# Fitting a minibinder to an Azospirillum response regulator

The target, from a two-component system response regulator of Azospirillum: MRPAPASATIAIVEDDPIVRNSLGSLIRSFGYRISLFACAEDFLGSPPEGVGCLISDITMPGMSGLDLQIAVKARMPEMPVLLLTAFPDPRIRDRAMASGARMFLEKPVDPDDLQTILQRILRERDQT

The starting minibinder, 92 residues long: GIKIRKRKDKKGERVSEVYIKDDDNNELESASVEADVVFTVSKHNGEFWLQLKSVKTGKVLYLEIDEDSAKKVRDFIDSDEDIEVEVPIINQ

Folding the sequences together gives this model.
């Protein structure tokens, strides 16, 4: 039996509109609200209201997911950031974690794992 | 729905093409992933998810499908003879 859906919002940054919407559908199936952004710059230009976690692809035109993590850490240090990559690179992983990313995940992420990760992150935020 | 078709590249190697269409029109046909795609079918909280990863770009699609469709896709992946499968997508 699933617990009642959380009302938290998950922000997603992904440049491909079809990929973005499909990930949104998965996250919505976990019971969360979603906020979709086509690029890192659009997320940074919007005030974060009610966003409990940011999920971003690393490889994007313009500002990368790593650049986004660095900017978010400087401006919104309490915002957990999950970075996704299809092509894991230990150097990039080390930089992401050193800059404060909450997790660095290889795509595809198993839906059970992703749901568990998000539940843990949001529970921690609710307790602060 | 989603249509998956096997074909051979110029070297005779098997590759898969994926075509995604909505019920309204053909707007999602332009998102067809050419060349190699890795397929994974998973079950999560009683729901079935087809995960499609483009080898070229690394982009991943998560598509909800019903149980019968999950079985069809798994059988298609394992078949040497089947060249095409089409299954409905739930709430996309």
């Amino acid at each position: 039996m699933r617990p009642a859906p959380a009302s938290a919002t998950i922000a997603i940054v992904e440049d491909d509109p079809i990929v973005r919407n499909s990930l949104g559908s998965l996250i919505r199936s976990f019971g969360y609200r979603i906020s979709l952004f086509a690029c890192a710059e659009d997320f940074l230009g919007s005030p974060p209201e009610g966003v409990g976690c940011l999920i971003s692809d690393i490889t994007m035109p313009g500002m990368s997911g790593l650049d986004l993590q660095i900017a978010v850490k400087a401006r919104m240090p309490e915002m957990p950031v999950l970075l996704l990559t299809a092509f894991p690179d230990p150097r990039i992983r080390d930089r992401a974690m050193a800059s404060g990313a909450r997790m660095f995940l290889e795509k595809p992420v198993d839906p059970d794992d992703l749901q568990t990760i998000l539940q843990r992150i949001l529970r921690e935020r609710d307790q602060t | 729905g989603i249509k998956i078709r096997k074909r051979k590249d110029k070297k005779g190697e098997r590759v898969s093409e994926v075509y995604i269409k909505d019920d309204d029109n053909n707007e999602l046909e332009s998102a067809s992933v050419e060349a190699d795609v890795v397929f994974t079918v998973s079950k999560h909280n009683g729901e079935f998810w087809l995960q499609l990863k483009s080898v070229k770009t690394g982009k991943v699609l998560y598509l909800e499908i019903d149980e019968d469709s999950a079985k069809k896709v798994r059988d298609f992946i394992d078949s040497d003879e089947d060249i095409e499968v089409e299954v409905p997508i739930i709430n996309q």

The site on the target includes a helical face (Ile18 to Phe30), an acidic cluster (Glu14, Asp15 and Asp57), a loop bearing Ala86 and Phe87, and a proline-containing stretch from Lys107 to Gln115. The binder meets it mainly with its third, fourth and fifth strands.

All structures and changes in binding described here are computed, and none has been checked by experiment. Each mutant is made from, and compared with, the template, meaning the best design so far.

## The fifth strand and its neighbours

Could you assess whether p.Gly58Arg, p.Leu61Ala and p.Gln92Asn make the starting design a better or a worse binder? A worse one, by prediction. Binder Leu61 rests against target Ile18 and Val19, whereas Gly58 and Gln92 only graze the target. The mutant cannot be placed reliably, so its contacts are unknown. Alanine would probably leave that hydrophobic patch less covered, though a bulky arginine replacing glycine could also be responsible.

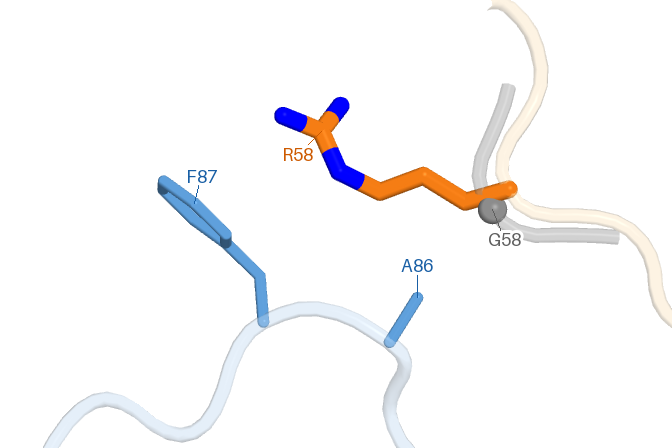
Binder p.Gly58Arg near target Ala86 and Phe87, with the old residue in gray, the new in orange and the target's residues in blue. Here and below, any dashes link polar atoms that lie close in one sampled model; the text goes by what most predictions agree on, which may be fewer bonds.

Would a mutant carrying p.His44Ile, p.Lys53Glu and p.Tyr62Trp outcompete the template? No, it is expected to lose, and its position on the target is uncertain. Binder His44 hydrogen-bonds to target Asp112 and Gln115, Lys53 to the backbone of target Lys107, and Tyr62 to that of target Val109. Isoleucine has no polar side-chain group, glutamate reverses a charge and tryptophan enlarges a ring, so the blame cannot be assigned.

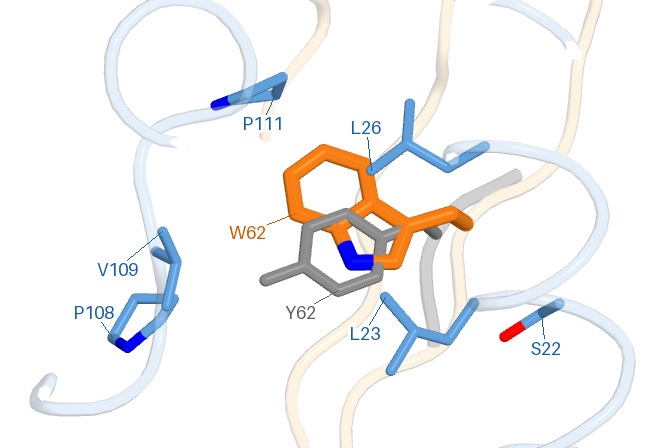
Binder p.Tyr62Trp among target Ser22, Leu23, Leu26 and Val109.

What do p.Ala31Met, p.Lys59Gln and p.Val60Phe do to the strength of the complex? They are predicted to weaken it. Binder Lys59 forms salt bridges with the target's acidic cluster, Val60 lies against target Lys107 and Pro108, and Ala31 skims target Ile18. No dependable arrangement emerges for the mutant, leaving lost charge and crowding by larger side chains as possibilities only.

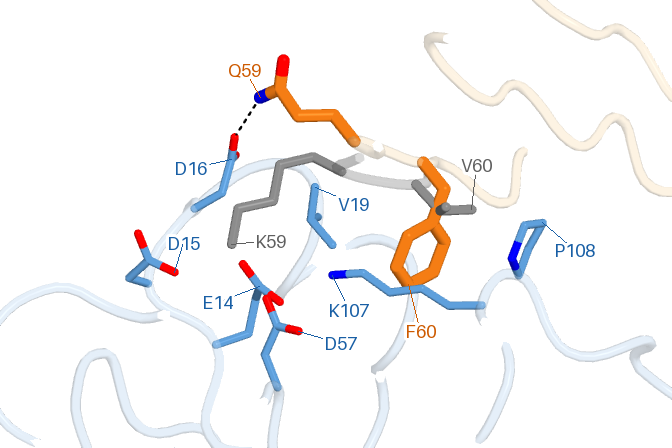
Binder p.Lys59Gln and p.Val60Phe with target Glu14, Asp15, Asp57, Lys107 and Pro108.

Consider p.Glu47Asp, p.Thr57Asn and p.Lys59Asn. Do they raise, lower or preserve binding? They preserve it in the model, and the template stays. Binder Asn59 still touches target Val19 but gives up the salt bridges. Binder Asp47 loses a marginal contact, and Asn57 brushes target Phe87 as threonine does. The salt bridges therefore seem dispensable, at least in this combination.

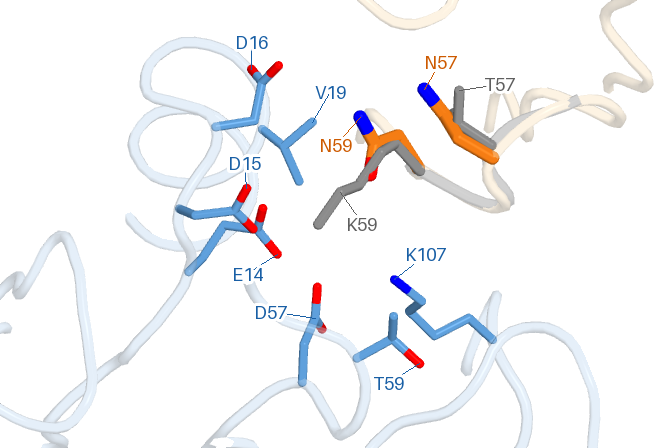
Binder p.Lys59Asn and p.Thr57Asn with target Glu14, Asp15, Val19 and Asp57.

Do p.Glu47Lys, p.Lys53Arg and p.Lys59His give a better or a worse binder? The prediction is a worse one. Binder Lys53 lies against target Ala86, Lys59 reaches the acidic cluster, and Glu47 hardly meets target Arg2 and Ser29. The mutant has no trustworthy placement to explain the loss. Since asparagine is tolerated at binder position 59, missing charge there is unlikely to be the whole story.

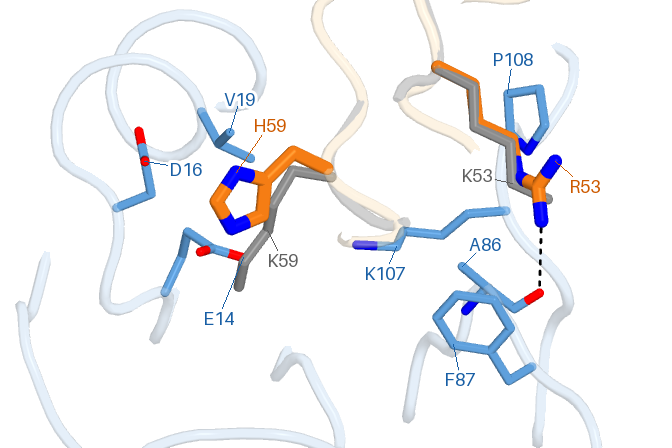
Binder p.Lys59His and p.Lys53Arg with target Glu14, Val19, Ala86 and Lys107.

Would p.Val60Ile, p.Tyr62Asn and p.Gln92Lys let the mutant outcompete the template? No, it is predicted to lose by a wide margin. Binder Tyr62 sets its ring against target Leu23 and Leu26, a hydrophobic surface that small, polar asparagine would cover poorly. That looks more disruptive than enlarging binder Val60 or changing the peripheral Gln92, but the substitutions come together and the new contacts are unresolved.

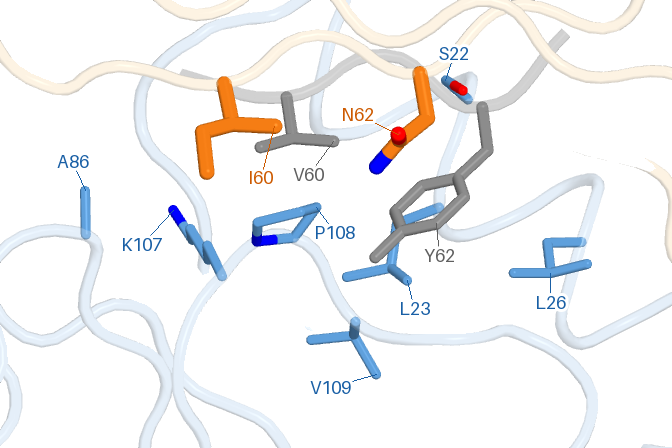
Binder p.Tyr62Asn and p.Val60Ile with target Leu23, Leu26, Lys107 and Pro108.

## The target's proline stretch and the rim of the site

What do p.Ser42Arg and p.Lys53Leu do to the strength of the complex? They strengthen it, as computed, and this mutant becomes the template. Where binder Ser42 scarcely reaches target Pro111, arginine lies along Asp110 and Pro111 and forms a salt bridge with Asp110. Binder Leu53 trades lysine's contacts with target Ala86 and Lys107 for nonpolar contact with Pro108. Either could supply the gain, which comes even though binder Glu29 now sits near the like-charged target Asp16.

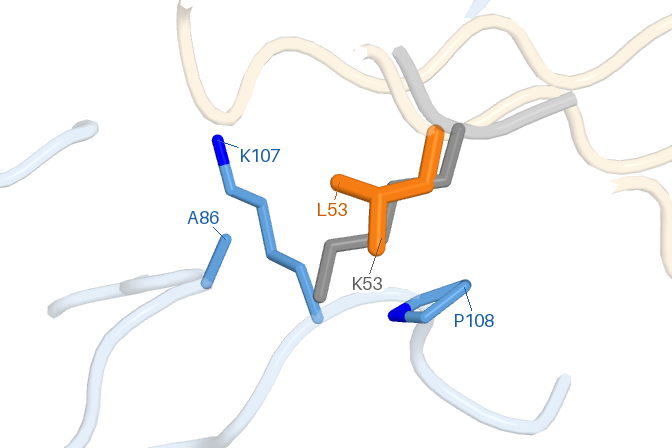
Binder p.Lys53Leu with target Ala86, Lys107 and Pro108.

Consider p.Lys3Arg, p.Glu29Lys and p.Ile83Glu. Does binding rise, fall or hold? It is predicted to hold, and the substitutions are not kept. Lysine at binder position 29 removes the close approach to target Asp16, but also the contact with Ile18, so the effects may cancel. Binder positions 3 and 83 make no lasting target contact before or after.

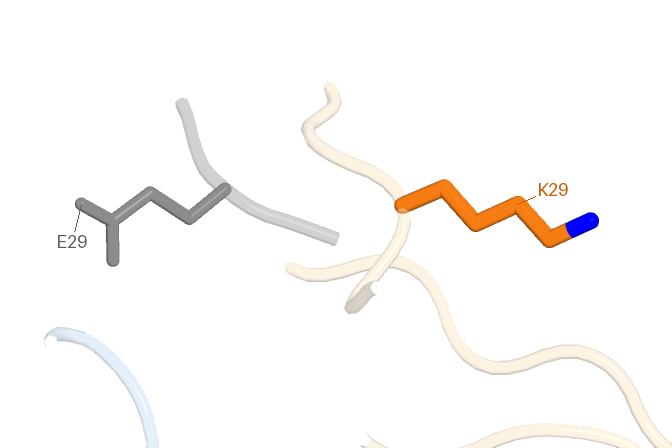
Binder p.Glu29Lys, with the old binder laid onto the new pose and no target residue near enough to draw.

How would you judge p.Thr40Gln, p.His44Asn and p.Leu52Val: a better binder or a worse one? A better one in the model, and the new template. Binder Asn44 retains histidine's hydrogen bonds to target Asp112 and Gln115 and its contact with Pro111, while losing other packing, including against Phe30. Binder Gln40 just reaches target Pro108, position 52 stays off the interface, and Arg42 loses its packing against target Asp110. These contacts do not readily explain the gain.

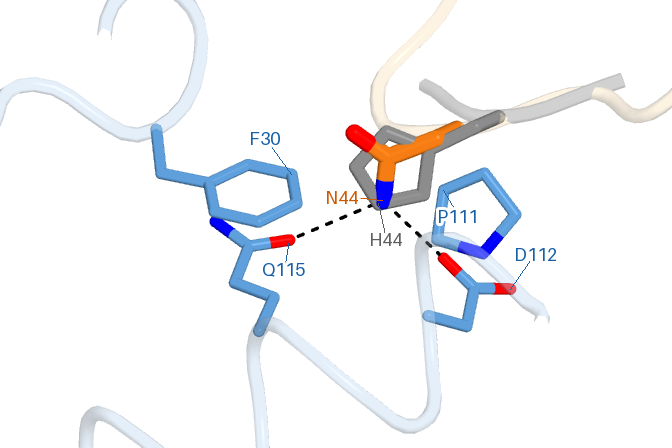
Binder p.His44Asn with target Phe30, Pro111, Asp112 and Gln115.

Would the p.Glu47Gln, p.Gln51Arg and p.Leu61Arg mutant win the target from the template? No, it is expected to fall far behind, with no clear binding arrangement. Binder Gln51 touches target Pro108 and hydrogen-bonds to the Val109 backbone, Leu61 covers target Ile18 and Val19, and Glu47 is marginal. Both arginines would bring a long, charged side chain to largely nonpolar surface, a plausible cause.

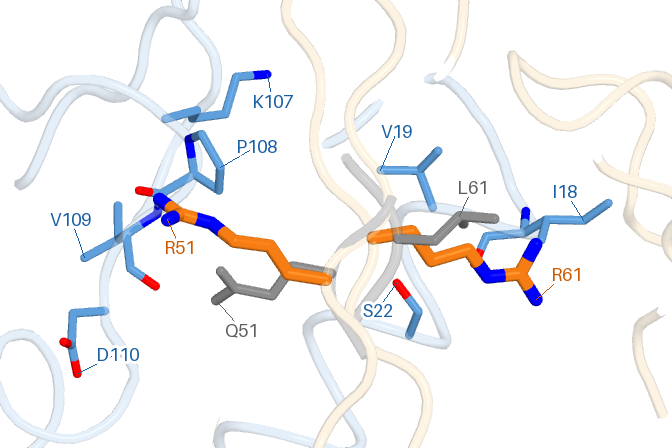
Binder p.Gln51Arg and p.Leu61Arg, laid onto the template's pose, with target Ile18, Val19, Pro108 and Val109.

How do p.Ile20Leu, p.Val37Ala and p.Gln51Leu affect the strength of the complex? They are predicted to increase it, and all are carried forward. Binder Leu51 gives up the hydrogen bond to target Val109 but rests on both Pro108 and Pro111, and binder Tyr62 now reaches target Pro111 too. Binder position 20 still grazes target Ile18, and position 37 remains out of contact. Better hydrophobic cover of the prolines is a likely reason, although Leu51 is not tested alone.

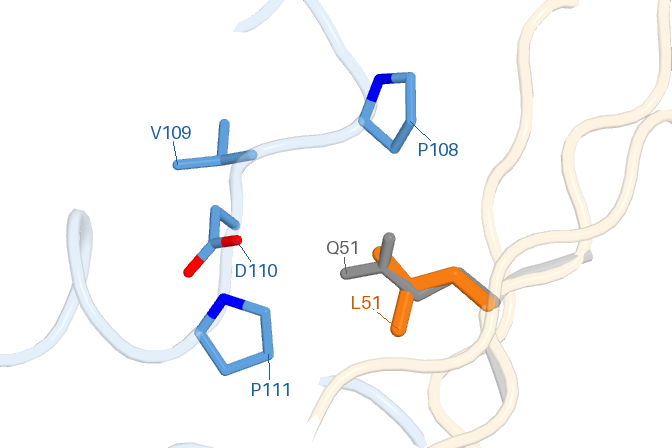
Binder p.Gln51Leu with target Pro108, Val109, Asp110 and Pro111.

Take p.Gln40Leu, p.Glu47Pro and p.Leu51Glu. Do they raise, lower or preserve binding? They lower predicted binding sharply, and the mutant's contacts cannot be read. Glutamate would put a charge where binder Leu51 covers the target's prolines. Binder positions 40 and 47 have only glancing contacts, but proline lacks a backbone NH and could distort the fourth strand.

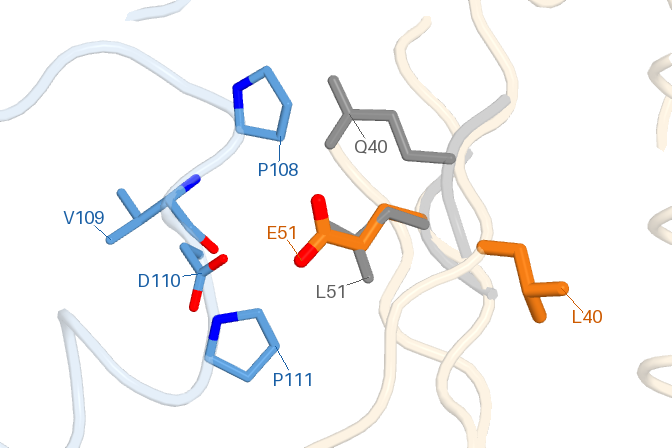
Binder p.Leu51Glu and p.Gln40Leu beside target Pro108 to Pro111.

Can you tell whether p.Val18Ala, p.Asp24Lys and p.Glu29Lys make a better or a worse binder? A better one, by computation, and it takes over as the template. None of these binder positions holds a steady target contact before or after, so contacts offer no explanation. A more positive binder might suit the site's acidic residues at a distance, but p.Glu29Lys brings no gain in its earlier combination.

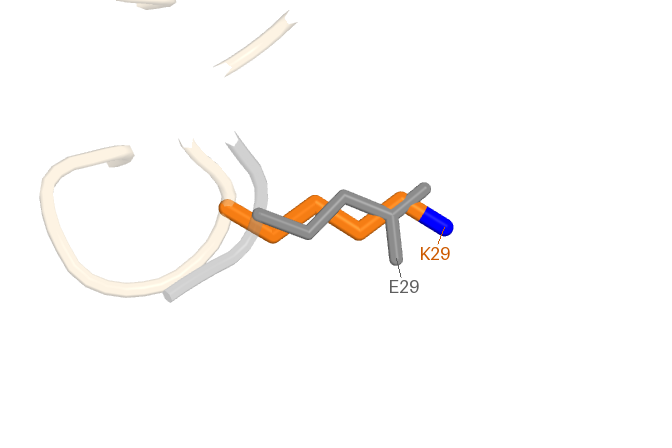
Binder p.Glu29Lys, with no target residue close enough to be shown.

## Across the binder's sheet

Would a mutant with p.Lys56Met, p.Gly58Val and p.Val60Trp outcompete the template? No, the model has it losing heavily. In this template, binder Gly58 makes a backbone hydrogen bond to target Lys107; valine loses it and leans on target Ala86 and Phe87. Binder Trp60 keeps valine's partners, target Lys107 and Pro108, but Leu51 parts from target Pro111 and Met56 no longer brushes target Phe87. The added bulk may push the sheet out of its close fit.

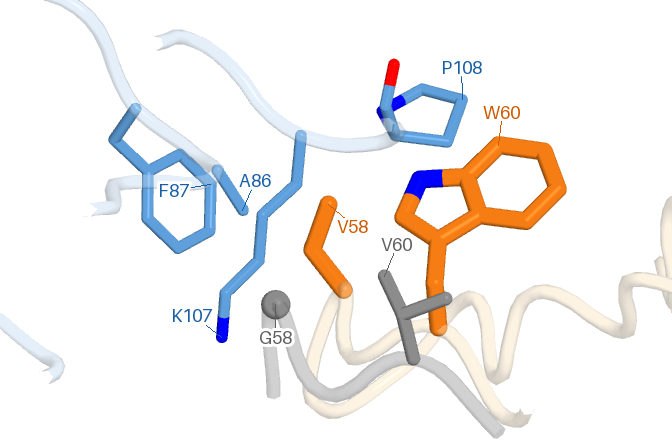
Binder p.Val60Trp and p.Gly58Val with target Ala86, Phe87, Lys107 and Pro108.

What do p.Leu28Ile and p.Tyr62Trp do to the strength of the complex? Nothing notable is predicted, so the template stands. Binder position 28 still contacts target Ile18. Binder Trp62 keeps the backbone hydrogen bond to target Ser22, covers Leu23 and Leu26, and adds packing against Ser22. The bond to target Val109 goes, as does contact with Pro111 from binder positions 51 and 62. Another aromatic ring seems acceptable here, which shifts suspicion in the earlier p.Tyr62Trp mutant toward its companions.

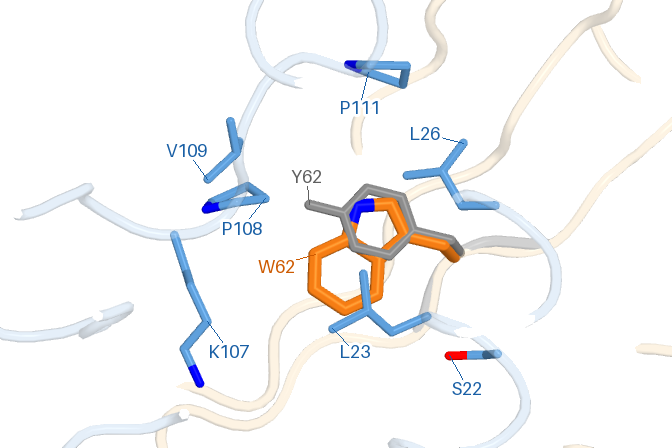
Binder p.Tyr62Trp with target Ser22, Leu23, Leu26, Val109 and Pro111.

Consider p.Ser30Asp, p.Arg42Pro and p.Tyr62Asp. Is binding raised, lowered or preserved? Greatly lowered, according to the prediction, which finds no reliable way to seat the mutant. Aspartate would replace the ring of binder Tyr62 with a charge beside target Leu23 and Leu26. Proline cannot keep the salt bridge from binder Arg42 to target Asp110, and binder Asp30 could be repelled by target Asp16. Any of these may contribute.

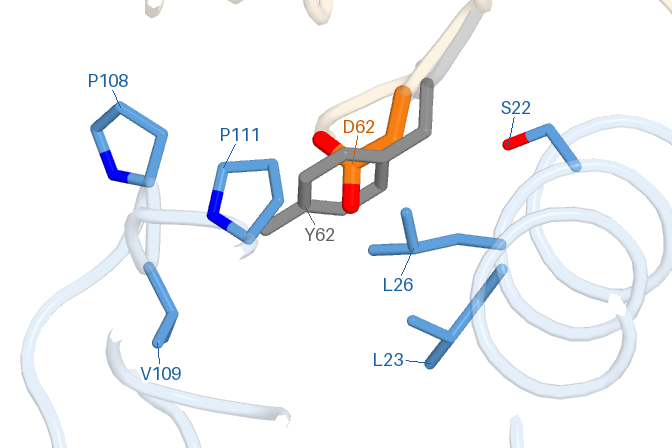
Binder p.Tyr62Asp, laid onto the template's pose, with target Ser22, Leu23, Leu26 and Pro111.

Do p.Arg42Phe, p.Trp49Phe and p.Lys59Thr leave a better or a worse binder? A far worse one, as modelled. Binder Phe42 meets target Leu26 and Pro111 without the salt bridge to Asp110, and Thr59 leaves the acidic cluster and only skims target Val19. Binder Phe49 still contacts target Leu26 and Ser29, but Asn44 shifts from target Pro111, Asp112 and Gln115 to Ser29 and Phe30. Losing these anchors together may matter more than losing the charge of binder Lys59 alone.

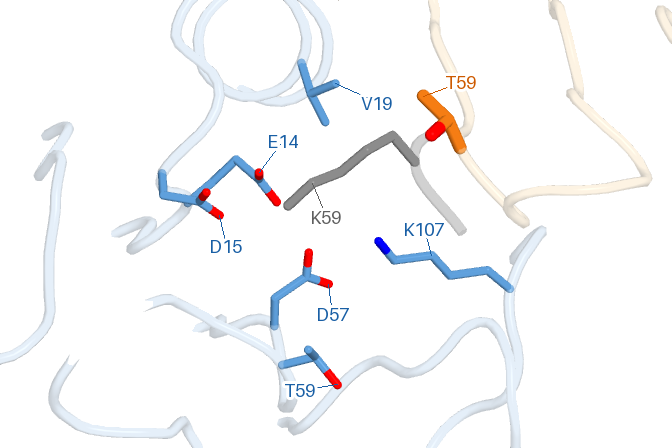
Binder p.Lys59Thr with target Glu14, Asp15, Val19 and Asp57.

Would the p.Asn44Phe, p.Trp49Ser and p.Lys59Tyr mutant outcompete the template? No, it is expected to bind much more weakly. Binder Phe44 lies on target Leu26, Pro111 and Asp112, but the hydrogen bonds from binder positions 44 and 45 disappear. Binder Ser49 cannot replace tryptophan against target Leu26 and Ser29. Binder Tyr59 touches target Asp16 and Val19 and exchanges the salt bridges for a hydrogen bond to Asp15. The new contacts apparently fail to offset the combined losses.

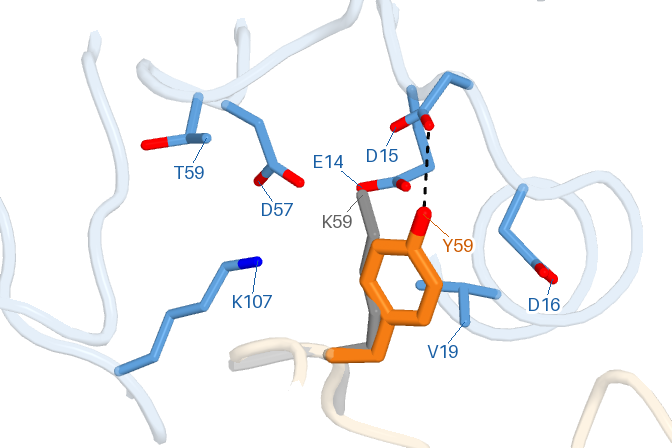
Binder p.Lys59Tyr with target Glu14, Asp15, Asp16, Val19 and Asp57.

## The whole interface

The best design, predicted to bind far better than the start, carries p.Val18Ala, p.Ile20Leu, p.Asp24Lys, p.Glu29Lys, p.Val37Ala, p.Thr40Gln, p.Ser42Arg, p.His44Asn, p.Gln51Leu, p.Leu52Val and p.Lys53Leu.

Its sequence: GIKIRKRKDKKGERVSEAYLKDDKNNELKSASVEADAVFQVRKNNGEFWLLVLSVKTGKVLYLEIDEDSAKKVRDFIDSDEDIEVEVPIINQ

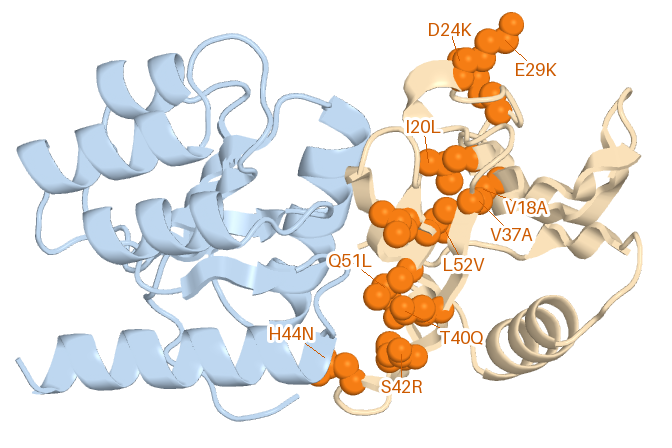
The final complex, with the target in pale blue, the binder in pale orange and side chains that differ from the start as orange spheres.

The predictions favor a binder with a hydrophobic centre. That means an aromatic ring at position 62 over target Leu23 and Leu26, Trp49 beside target Leu26 and Ser29, Leu51 across target Pro108 and Pro111, and Leu61 on target Ile18 and Val19. Next to target Lys107, they favor keeping the binder compact, with Gly58 and Val60.

Around that centre they favor matched polar groups: binder Arg42 for target Asp110, Asn44 for target Asp112 and Gln115, and Asn45 for target Gln115. Binder Lys59 suits the acidic cluster, though asparagine is tolerated in one combination.

Because the substitutions come in groups, each preference is an inference. On that basis, the predictions advise against charges at binder positions 51, 61 and 62, small polar residues in place of the aromatic rings, extra bulk at 58 and 60, and prolines within the contacting strands.